The target was a cupin type-1 domain-containing protein from Bacteroidota, possibly just one domain of it.

Target sequence: MERANTNPHIINFVLKRNGNFPNNKLPVLIYRNAISLPAQKNKAANTTQQLFLRNGWSNSWRNGIYDFHHYHSNTHECMAICNGFANIILGGPNGKRIKIKQGDVIILPAGVGHKCTTKSEDFLVVGAYPQGKDYDTNTGTTEEYKNAIKLIRKIPIPKNDPVFGNQGFLKSYWK

Starting minibinder: VLPEDYTMQDFFEAARKMNPKHRKLFNALFALYKKFHRDGDDSDAAQRLVKAAFRELLRRAAE

A model of the two together, with the target as the first chain:
């Protein structure tokens, strides 16, 4: 059974444009140890997908984070670390290095580059999207950038925090 | 001779130089790679197979 920590440690920061990685003026949010999850990783992923779905974040998957720089131009994204740990780079090449581990939740604004550089053998992530948006995957071409900046402007602020629902911290940071 | 340790990042860099025919094949392989990721990590062998196909495509594109 999942249980959200009502007073999470929240890391937030803004990533400026980095070449063909647009990033966003909205901050990345990292909720440290925000969810108490079952020890079994498949149960942890099931619980996480149900939590995100109840809060309007769906079209989910369970896997790792790609080992190449990429971003989504047509939707925001949240990811919960359901098992293990990893090092990731945010914001494109030479970007911000962050360590993430089981219980953490990352909320990425559209356009923010991300890449996994190292991971534990058992690393497992659930990712999900506001209203189940069918996300694109951009790898940093000039053509992708030109289209992405037009799309990012149109993406609404989600109604609900993926972890804390309609009373959560998301709207405190996004806007 | 292509390195065995090519990353997906290396494949994307190489794909930018491909002619349209080879780039179409690259895009189809990338779509398959994304599908395996979305379906879960149950098929590590399938992901390894797709990466091997990327390497073969690069070898042919360099000829």
């Amino acid at each position: 059974m999942e249980r959200a920590n009502t007073n999470p440690h929240i890391i937030n920061f803004v990533l400026k444009r980095n070449g063909n990685f647009p990033n966003n003026k909205l901050p990345v949010l990292i909720y440290r140890n925000a969810i108490s999850l079952p020890a079994q990783k498949n149960k942890a992923a099931n619980t996480t997908q149900q939590l995100f779905l109840r809060n309007g974040w769906s079209n989910s998957w369970r896997n790792g984070i790609y080992d190449f720089h990429h971003y989504h131009s047509n939707t925001h994204e949240c990811m919960a670390i359901c098992n293990g740990f990893a090092n990731i780079i945010l914001g494109g090449p030479n970007g911000k290095r962050i360590k993430i581990k089981q219980g953490d939740v990352i909320i990425l604004p559209a356009g923010v580059g991300h890449k996994c550089t190292t991971k534990s053998e058992d690393f497992l992530v659930v990712g999900a999207y506001p209203q189940g948006k069918d996300y694109d995957t951009n790898t940093g071409t000039t053509e992708e950038y030109k289209n992405a900046i037009k799309l990012i402007r149109k993406i609404p602020i989600p109604k609900n925090d993926p972890v804390f629902g309609n009373q959560g911290f998301l709207k405190s940071y996004w806007k | 001779v292509l390195p065995e340790d090519y990353t997906m990042q290396d494949f994307f860099e190489a794909a930018r130089k491909m002619n349209p025919k080879h780039r179409k094949l690259f895009n189809a392989l990338f779509a398959l790679y994304k599908k395996f990721h979305r379906d879960g990590d149950d098929s590590d062998a399938a992901q390894r197979l797709v990466k091997a196909a990327f390497r073969e495509l690069l070898r042919r594109a360099a000829e």

All structures and outcomes here were computed, so any verdict on binding is a prediction about the interface that no experiment has tested.

Step 1 made the changes M8I + H37T, which were predicted to destabilize the complex severely. In the starting design, the binder's Met8, on helix 1, lay against the target's Phe68. His37, on helix 2, rested on the target's Trp61, Asn63 and Tyr66 and hydrogen-bonded to Asn63 and the backbone of Gly64. The variant could not be placed reliably on the target. Threonine is probably too short to replace a ring that both packs and hydrogen-bonds, and isoleucine lacks methionine's flexible reach, but either change could have been responsible.

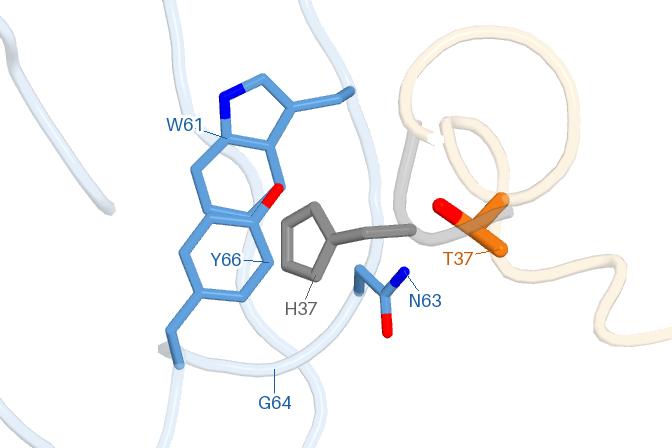
H37T beside the target's Trp61, Asn63, Gly64 and Tyr66, with the old side chain gray, the new one orange and target residues blue. Only one of the repeated predictions is pictured each time, with dashes for its possible hydrogen bonds; the discussion ignores those that don't recur across predictions.

Step 2, R38Q, was inferior by the score to the starting design, which remained the running best. From helix 2, the binder's Arg38 had hydrogen-bonded to both the side chain and the backbone of the target's Asn59. Gln38 instead leaned on the target's Tyr135 and formed a hydrogen bond there. That was evidently a poor trade, suggesting that a longer, positively charged donor is better suited to the Asn59 loop.

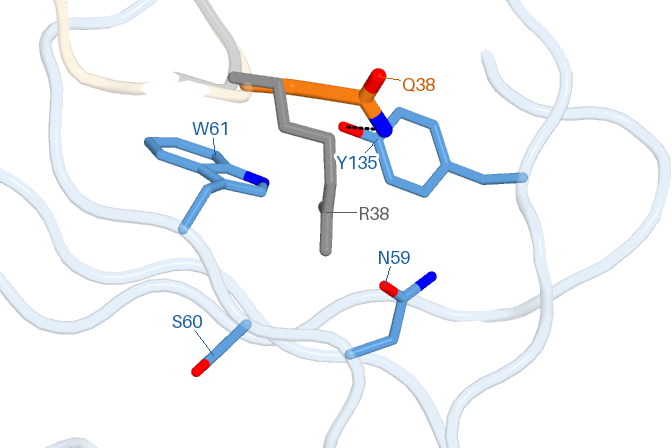
R38Q with the target's Asn59, Ser60, Trp61 and Tyr135.

For step 3, M8Y + F12W + F30Y, the predicted effect was strongly negative. The binder's Met8 and Phe12 on helix 1 and Phe30 on helix 2 had converged on the target's Phe68, with both phenylalanines also touching its Thr139. After the changes, no dependable binding mode emerged. Each replacement added bulk and a polar group to this hydrophobic cluster, so crowding is a plausible cause, though it cannot be pinned on one residue.

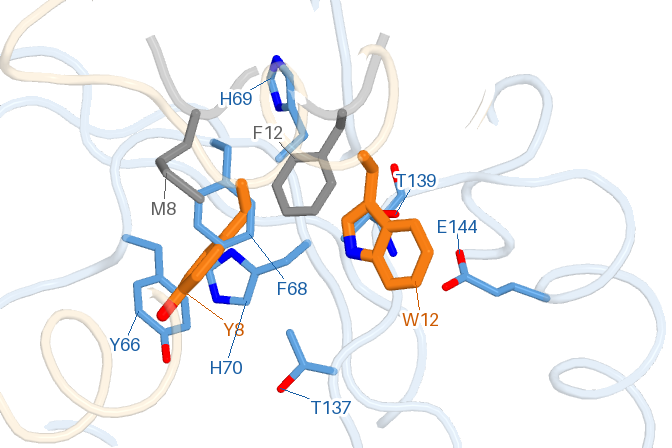
M8Y and F12W, laid onto the earlier design's pose, near the target's Tyr66, Phe68, His69, Thr137 and Thr139.

In step 4, F12V was predicted to stabilize the complex and became the running best. The binder's Val12 kept the packing against the target's Phe68 and Thr139 that Phe12 had provided, while the binder's Phe30 gained a contact with the target's Thr137. The large ring was apparently unnecessary here, and a compact hydrophobic side chain may have let helix 2 settle more closely against the target.

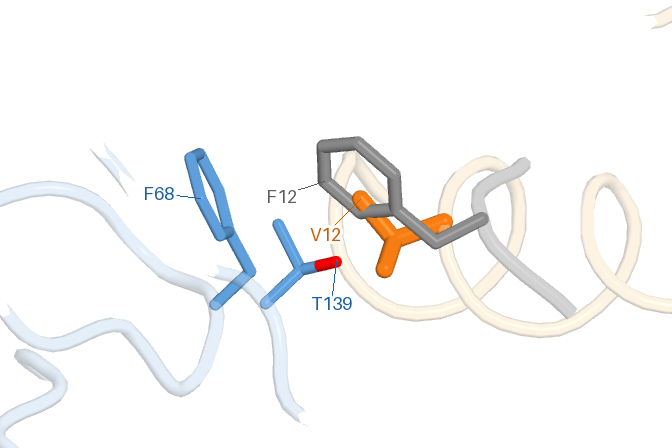
F12V with the target's Phe68 and Thr139.

Step 5 brought R38K + Q47M, a pair that was superior by the score and was carried forward. In the running best, the binder's Arg38 had bonded to the target's Asn59 and also to the backbone of Ser60. Lys38 gave up Ser60 but held both bonds to Asn59, consistent with a long, positive donor suiting this site. Position 47, on helix 3, had no lasting contact with the target as either glutamine or methionine. The contacts did not account for the gain, and neither change can be credited alone.

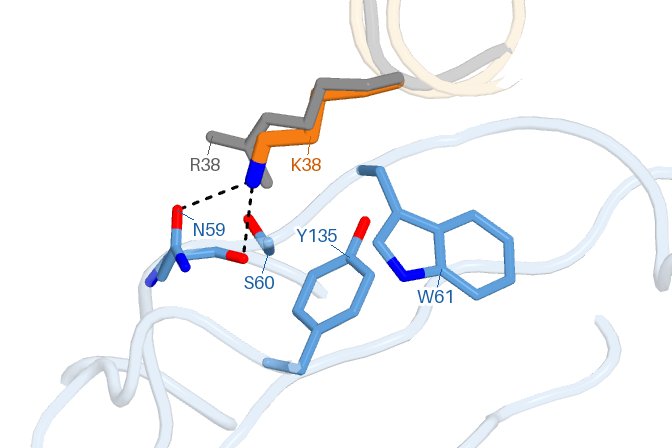
R38K with the target's Asn59, Ser60, Trp61 and Tyr135.

Step 6, M18L + D44E + A46R, was predicted to be helpful, and all three changes entered the running best. None of these binder positions engaged the target before or after: 18 lay in a loop, and 44 and 46 on helix 3. Elsewhere, the binder's Gln9 gained a hydrogen bond to the target's Lys115. The benefit may have been indirect, since glutamate, for instance, generally suits a helix better than aspartate, but the individual contributions were not separated.

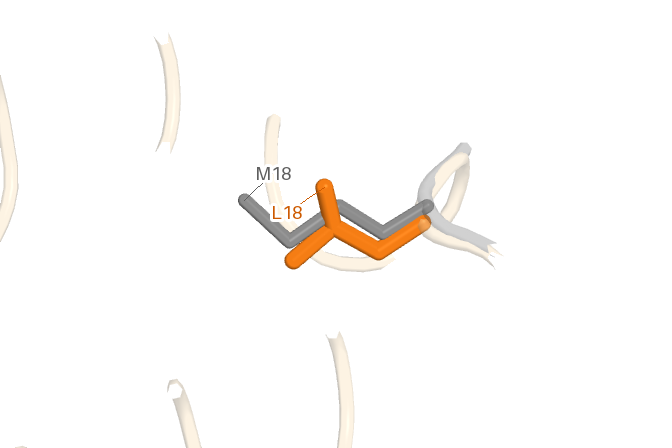
M18L, with no target residue close enough to be drawn.

The predicted effect of step 7, D5N + D10Q, was negative, and the pair was discarded. The binder's Asp5, in the loop before helix 1, and Asp10, within that helix, made no persistent contact with the target, nor did the amides that replaced them. The contacts therefore offered no explanation. Removing two negative charges might have altered long-range electrostatics or unsettled the start of the helix.

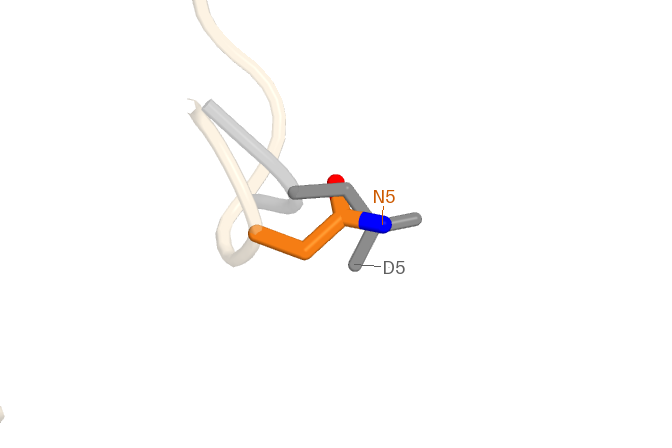
D5N, with no target residue near enough to show.

Step 8 combined R23L + K34P + K38E and was far inferior by the score. All three sat on the binder's helix 2, where Arg23 had grazed the target's Thr141, Lys34 had rested on its Thr137, and Lys38 had bonded to its Asn59. The prediction gave no trustworthy arrangement for the variant. Proline lacks the backbone NH needed in mid-helix, and glutamate cannot donate a hydrogen bond to a backbone carbonyl as lysine can. Either could have undone the interface, and a contribution from Leu23 cannot be excluded.

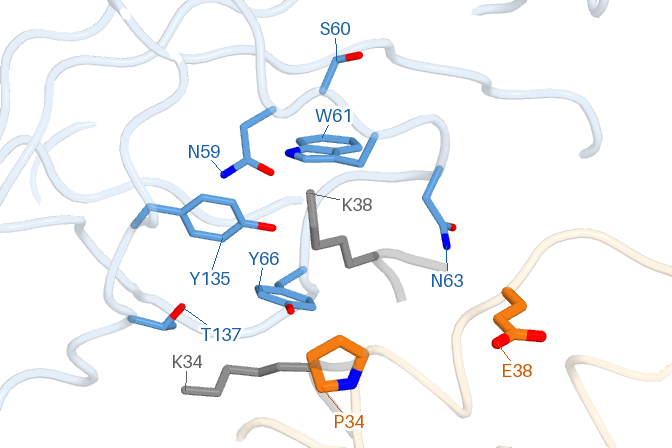
K38E and K34P, laid onto the earlier design's pose, near the target's Asn59, Ser60, Trp61, Tyr135 and Thr137.

In step 9, R23L + F36G + F54L was predicted to be harmful and was not kept. The binder's Leu23 lost arginine's glancing contact with the target's Thr141. Position 36, on helix 2, only brushed the target's Asn63 as either residue, and position 54, on helix 3, stayed off the interface. Two hydrogen bonds also disappeared, from the binder's Gln9 to the target's Lys115 and from its Lys38 to the backbone of the target's Asn59. Trimming two aromatic side chains may have loosened the binder's own packing, but this variant could not show which change mattered.

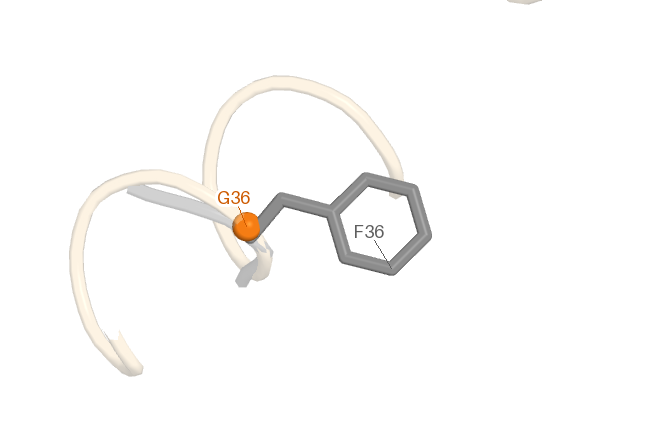
F36G, with no target residue within drawing range.

Step 10, E63Q, was predicted to be harmless, though no improvement, so the running best stood. The binder's C-terminal residue had no sustained contact with the target in either form, and its charge seemed to matter little.

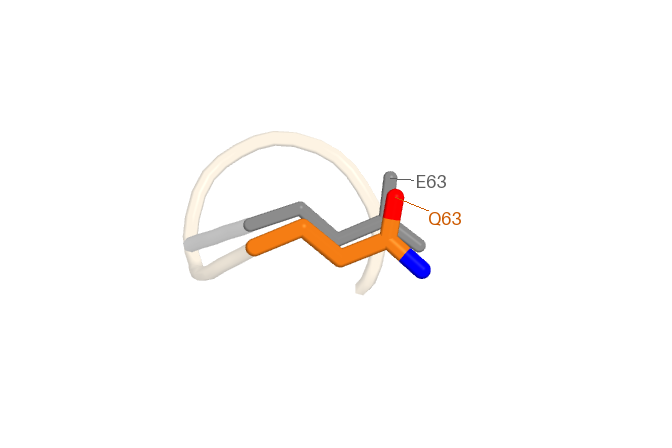
E63Q, with no target residue close enough to appear.

With D39Q + R48K in step 11, the predicted effect was neutral, and neither change was adopted. The binder's positions 39, on helix 2, and 48, on helix 3, remained clear of the target. Its Lys38 lost the bond to the backbone of the target's Asn59 without an evident penalty, suggesting that this one bond was dispensable.

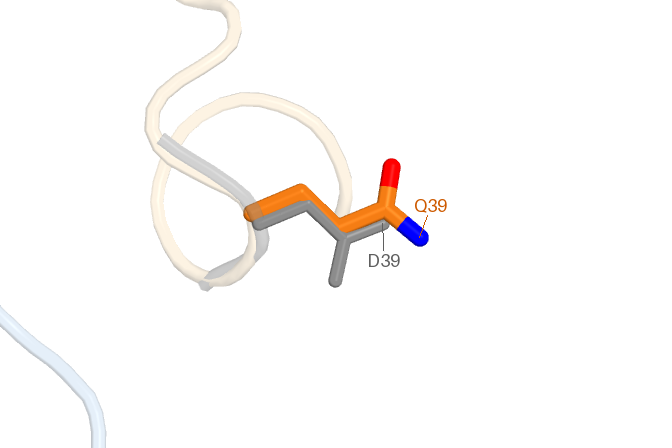
D39Q, with no target residue near enough to be drawn.

Step 12 tried R48K alone and came out level with the running best by the score, so Arg48 stayed. Neither side chain engaged the target from this spot on the binder's helix 3, and the swap preserved the charge. Together with step 11, this implied that D39Q had also made little difference.

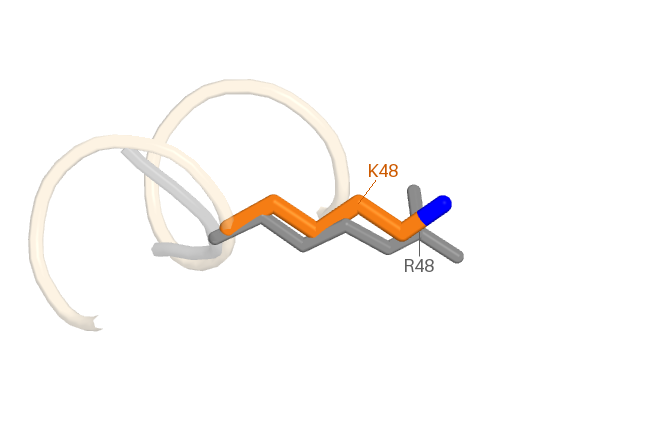
R48K, with no target residue in range to show.

Step 13, V12I + H37W + D42E, was predicted to destabilize the complex and was set aside. The binder's Ile12 touched the target's Phe68 and Thr139, as valine had. Trp37 kept histidine's hydrogen bonds to the target's Asn63 and Gly64, but left Trp61 and lay along the stretch from Asn63 to Tyr66. In the binder's loop, Asp42 had hydrogen-bonded to the target's Asn63, a bond the longer Glu42 did not keep. The bonds from the binder's Gln9 to Lys115 and from its Lys38 to the Asn59 backbone went too. Larger side chains may have disturbed the fit around Asn63, although no change was isolated.

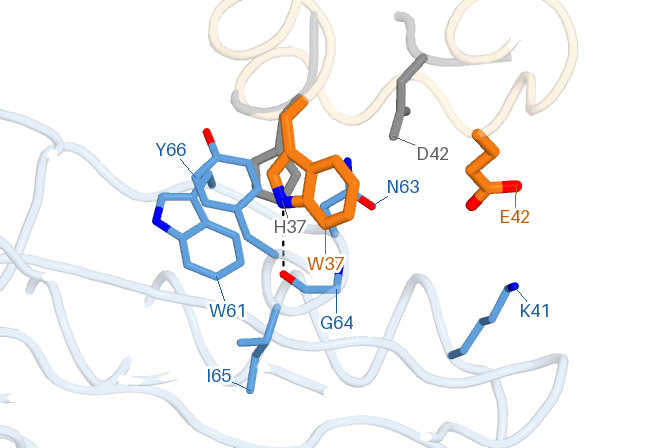
H37W and D42E with the target's Trp61, Asn63, Gly64, Ile65 and Tyr66.

F36G on its own, in step 14, was predicted to be harmless but did not displace the running best. Like Phe36, the binder's Gly36 only skimmed the target's Asn63, yet the surrounding contacts shifted. The binder's Arg16 gained packing on the target's Thr141, its Lys38 bonded to the Ser60 backbone, and its Asp41 backbone bonded to Asn63. Meanwhile, its Gln9 let go of Lys115 and its Asp42 of Asn63. These exchanges apparently balanced, so the setback in step 9 more likely involved R23L, F54L or the combination of changes.

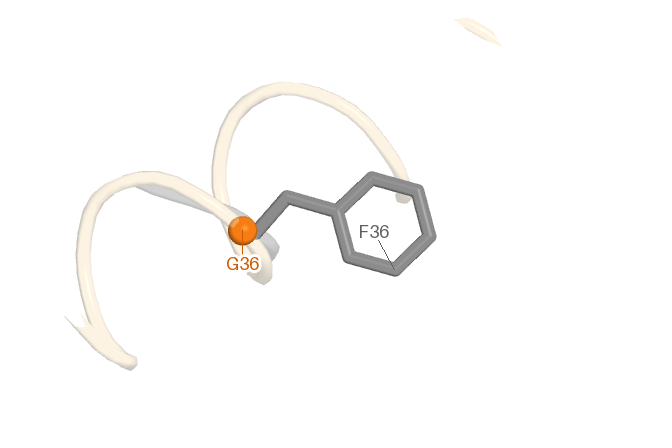
F36G, with no target residue lying close enough to draw.

Step 15, Q9D + F36Q + H37P, was predicted to be very harmful. On helix 1, the binder's Gln9 had packed against the target's Phe68 and hydrogen-bonded to Lys115 and the His69 backbone. Its Phe36 had been marginal, whereas His37 had supplied the contacts around the target's Trp61 and Asn63. The variant found no convincing position on the target. Aspartate is shorter than glutamine and lacks its amide donor, while proline removes the imidazole and strains a helix. Both are reasonable suspects, but their effects were not separated.

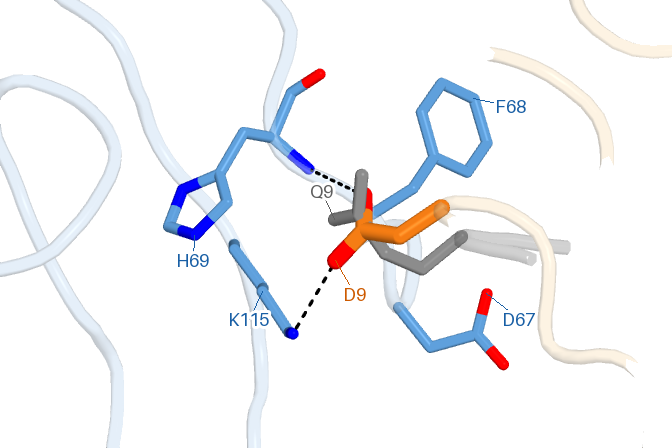
Q9D with the target's Asp67, Phe68, His69 and Lys115.

Step 16, F30Y + F36M, had a strongly negative predicted effect. The binder's Phe30 had nestled against the target's Phe68, Thr137 and Thr139, and Phe36 had scarcely reached its Asn63. The variant's placement was too uncertain to assign new contacts. Because position 36 had tolerated even glycine, suspicion falls on Tyr30, also present in step 3, whose hydroxyl may have had no room or bonding partner. F30Y was never tried alone, however.

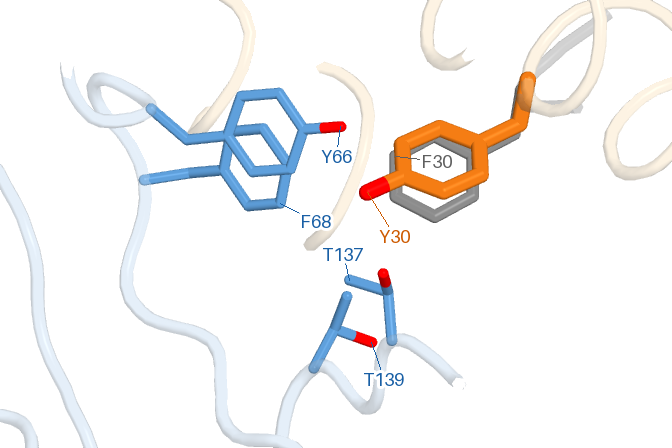
F30Y with the target's Tyr66, Phe68, Thr137 and Thr139.

The best design overall was the one from step 6, carrying F12V + M18L + R38K + D44E + A46R + Q47M. It was far superior to the starting design by the score, and its interface was predicted with confidence.

Final minibinder: VLPEDYTMQDFVEAARKLNPKHRKLFNALFALYKKFHKDGDDSEARMRLVKAAFRELLRRAAE

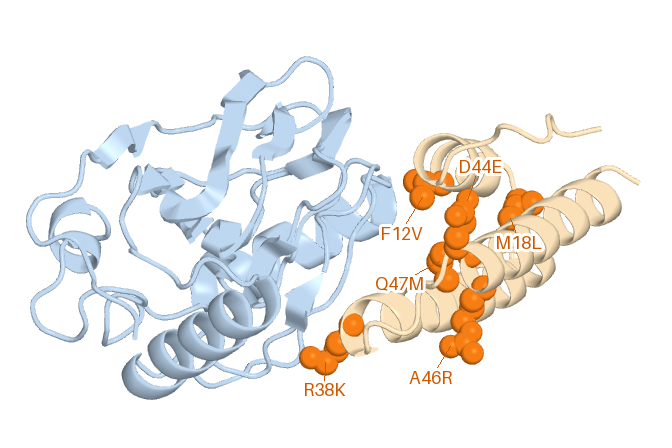
The whole final complex, with the target pale blue, the binder pale orange and the side chains that differ from the start as orange spheres.

The predictions favored a close-fitting hydrophobic cluster around the target's Phe68 and Thr139, built from the binder's flexible Met8, compact Val12 and aromatic Phe30. Valine over phenylalanine at 12 was the only gain traced to a single change. Around this cluster, the binder's Gln9 offered an amide to the target's His69 backbone and Lys115, Arg16 bonded to the Thr139 backbone, Tyr33 lay on Tyr66, and Lys34 lay on Thr137. At the target's Trp61, Asn63, Gly64 and Tyr66, the favored design used a histidine at binder position 37, able both to pack and to hydrogen-bond, with the short Asp42 also bonding to Asn63. The target's Asn59 was best served by a long, positive donor at 38, either lysine or arginine.

The predictions disfavored glutamine at binder position 38. Judging from combined changes only, they also argued against extra bulk or hydroxyls in the Phe68 cluster, replacing His37, prolines in helix 2, acidic residues at 9 or 38, and neutralizing Asp5 and Asp10 together. Binder positions 36, 39, 48 and 63 tolerated at least some substitution, but other changes away from the target moved the predicted outcome in both directions, so a lack of contact was no guarantee that a position was free to vary.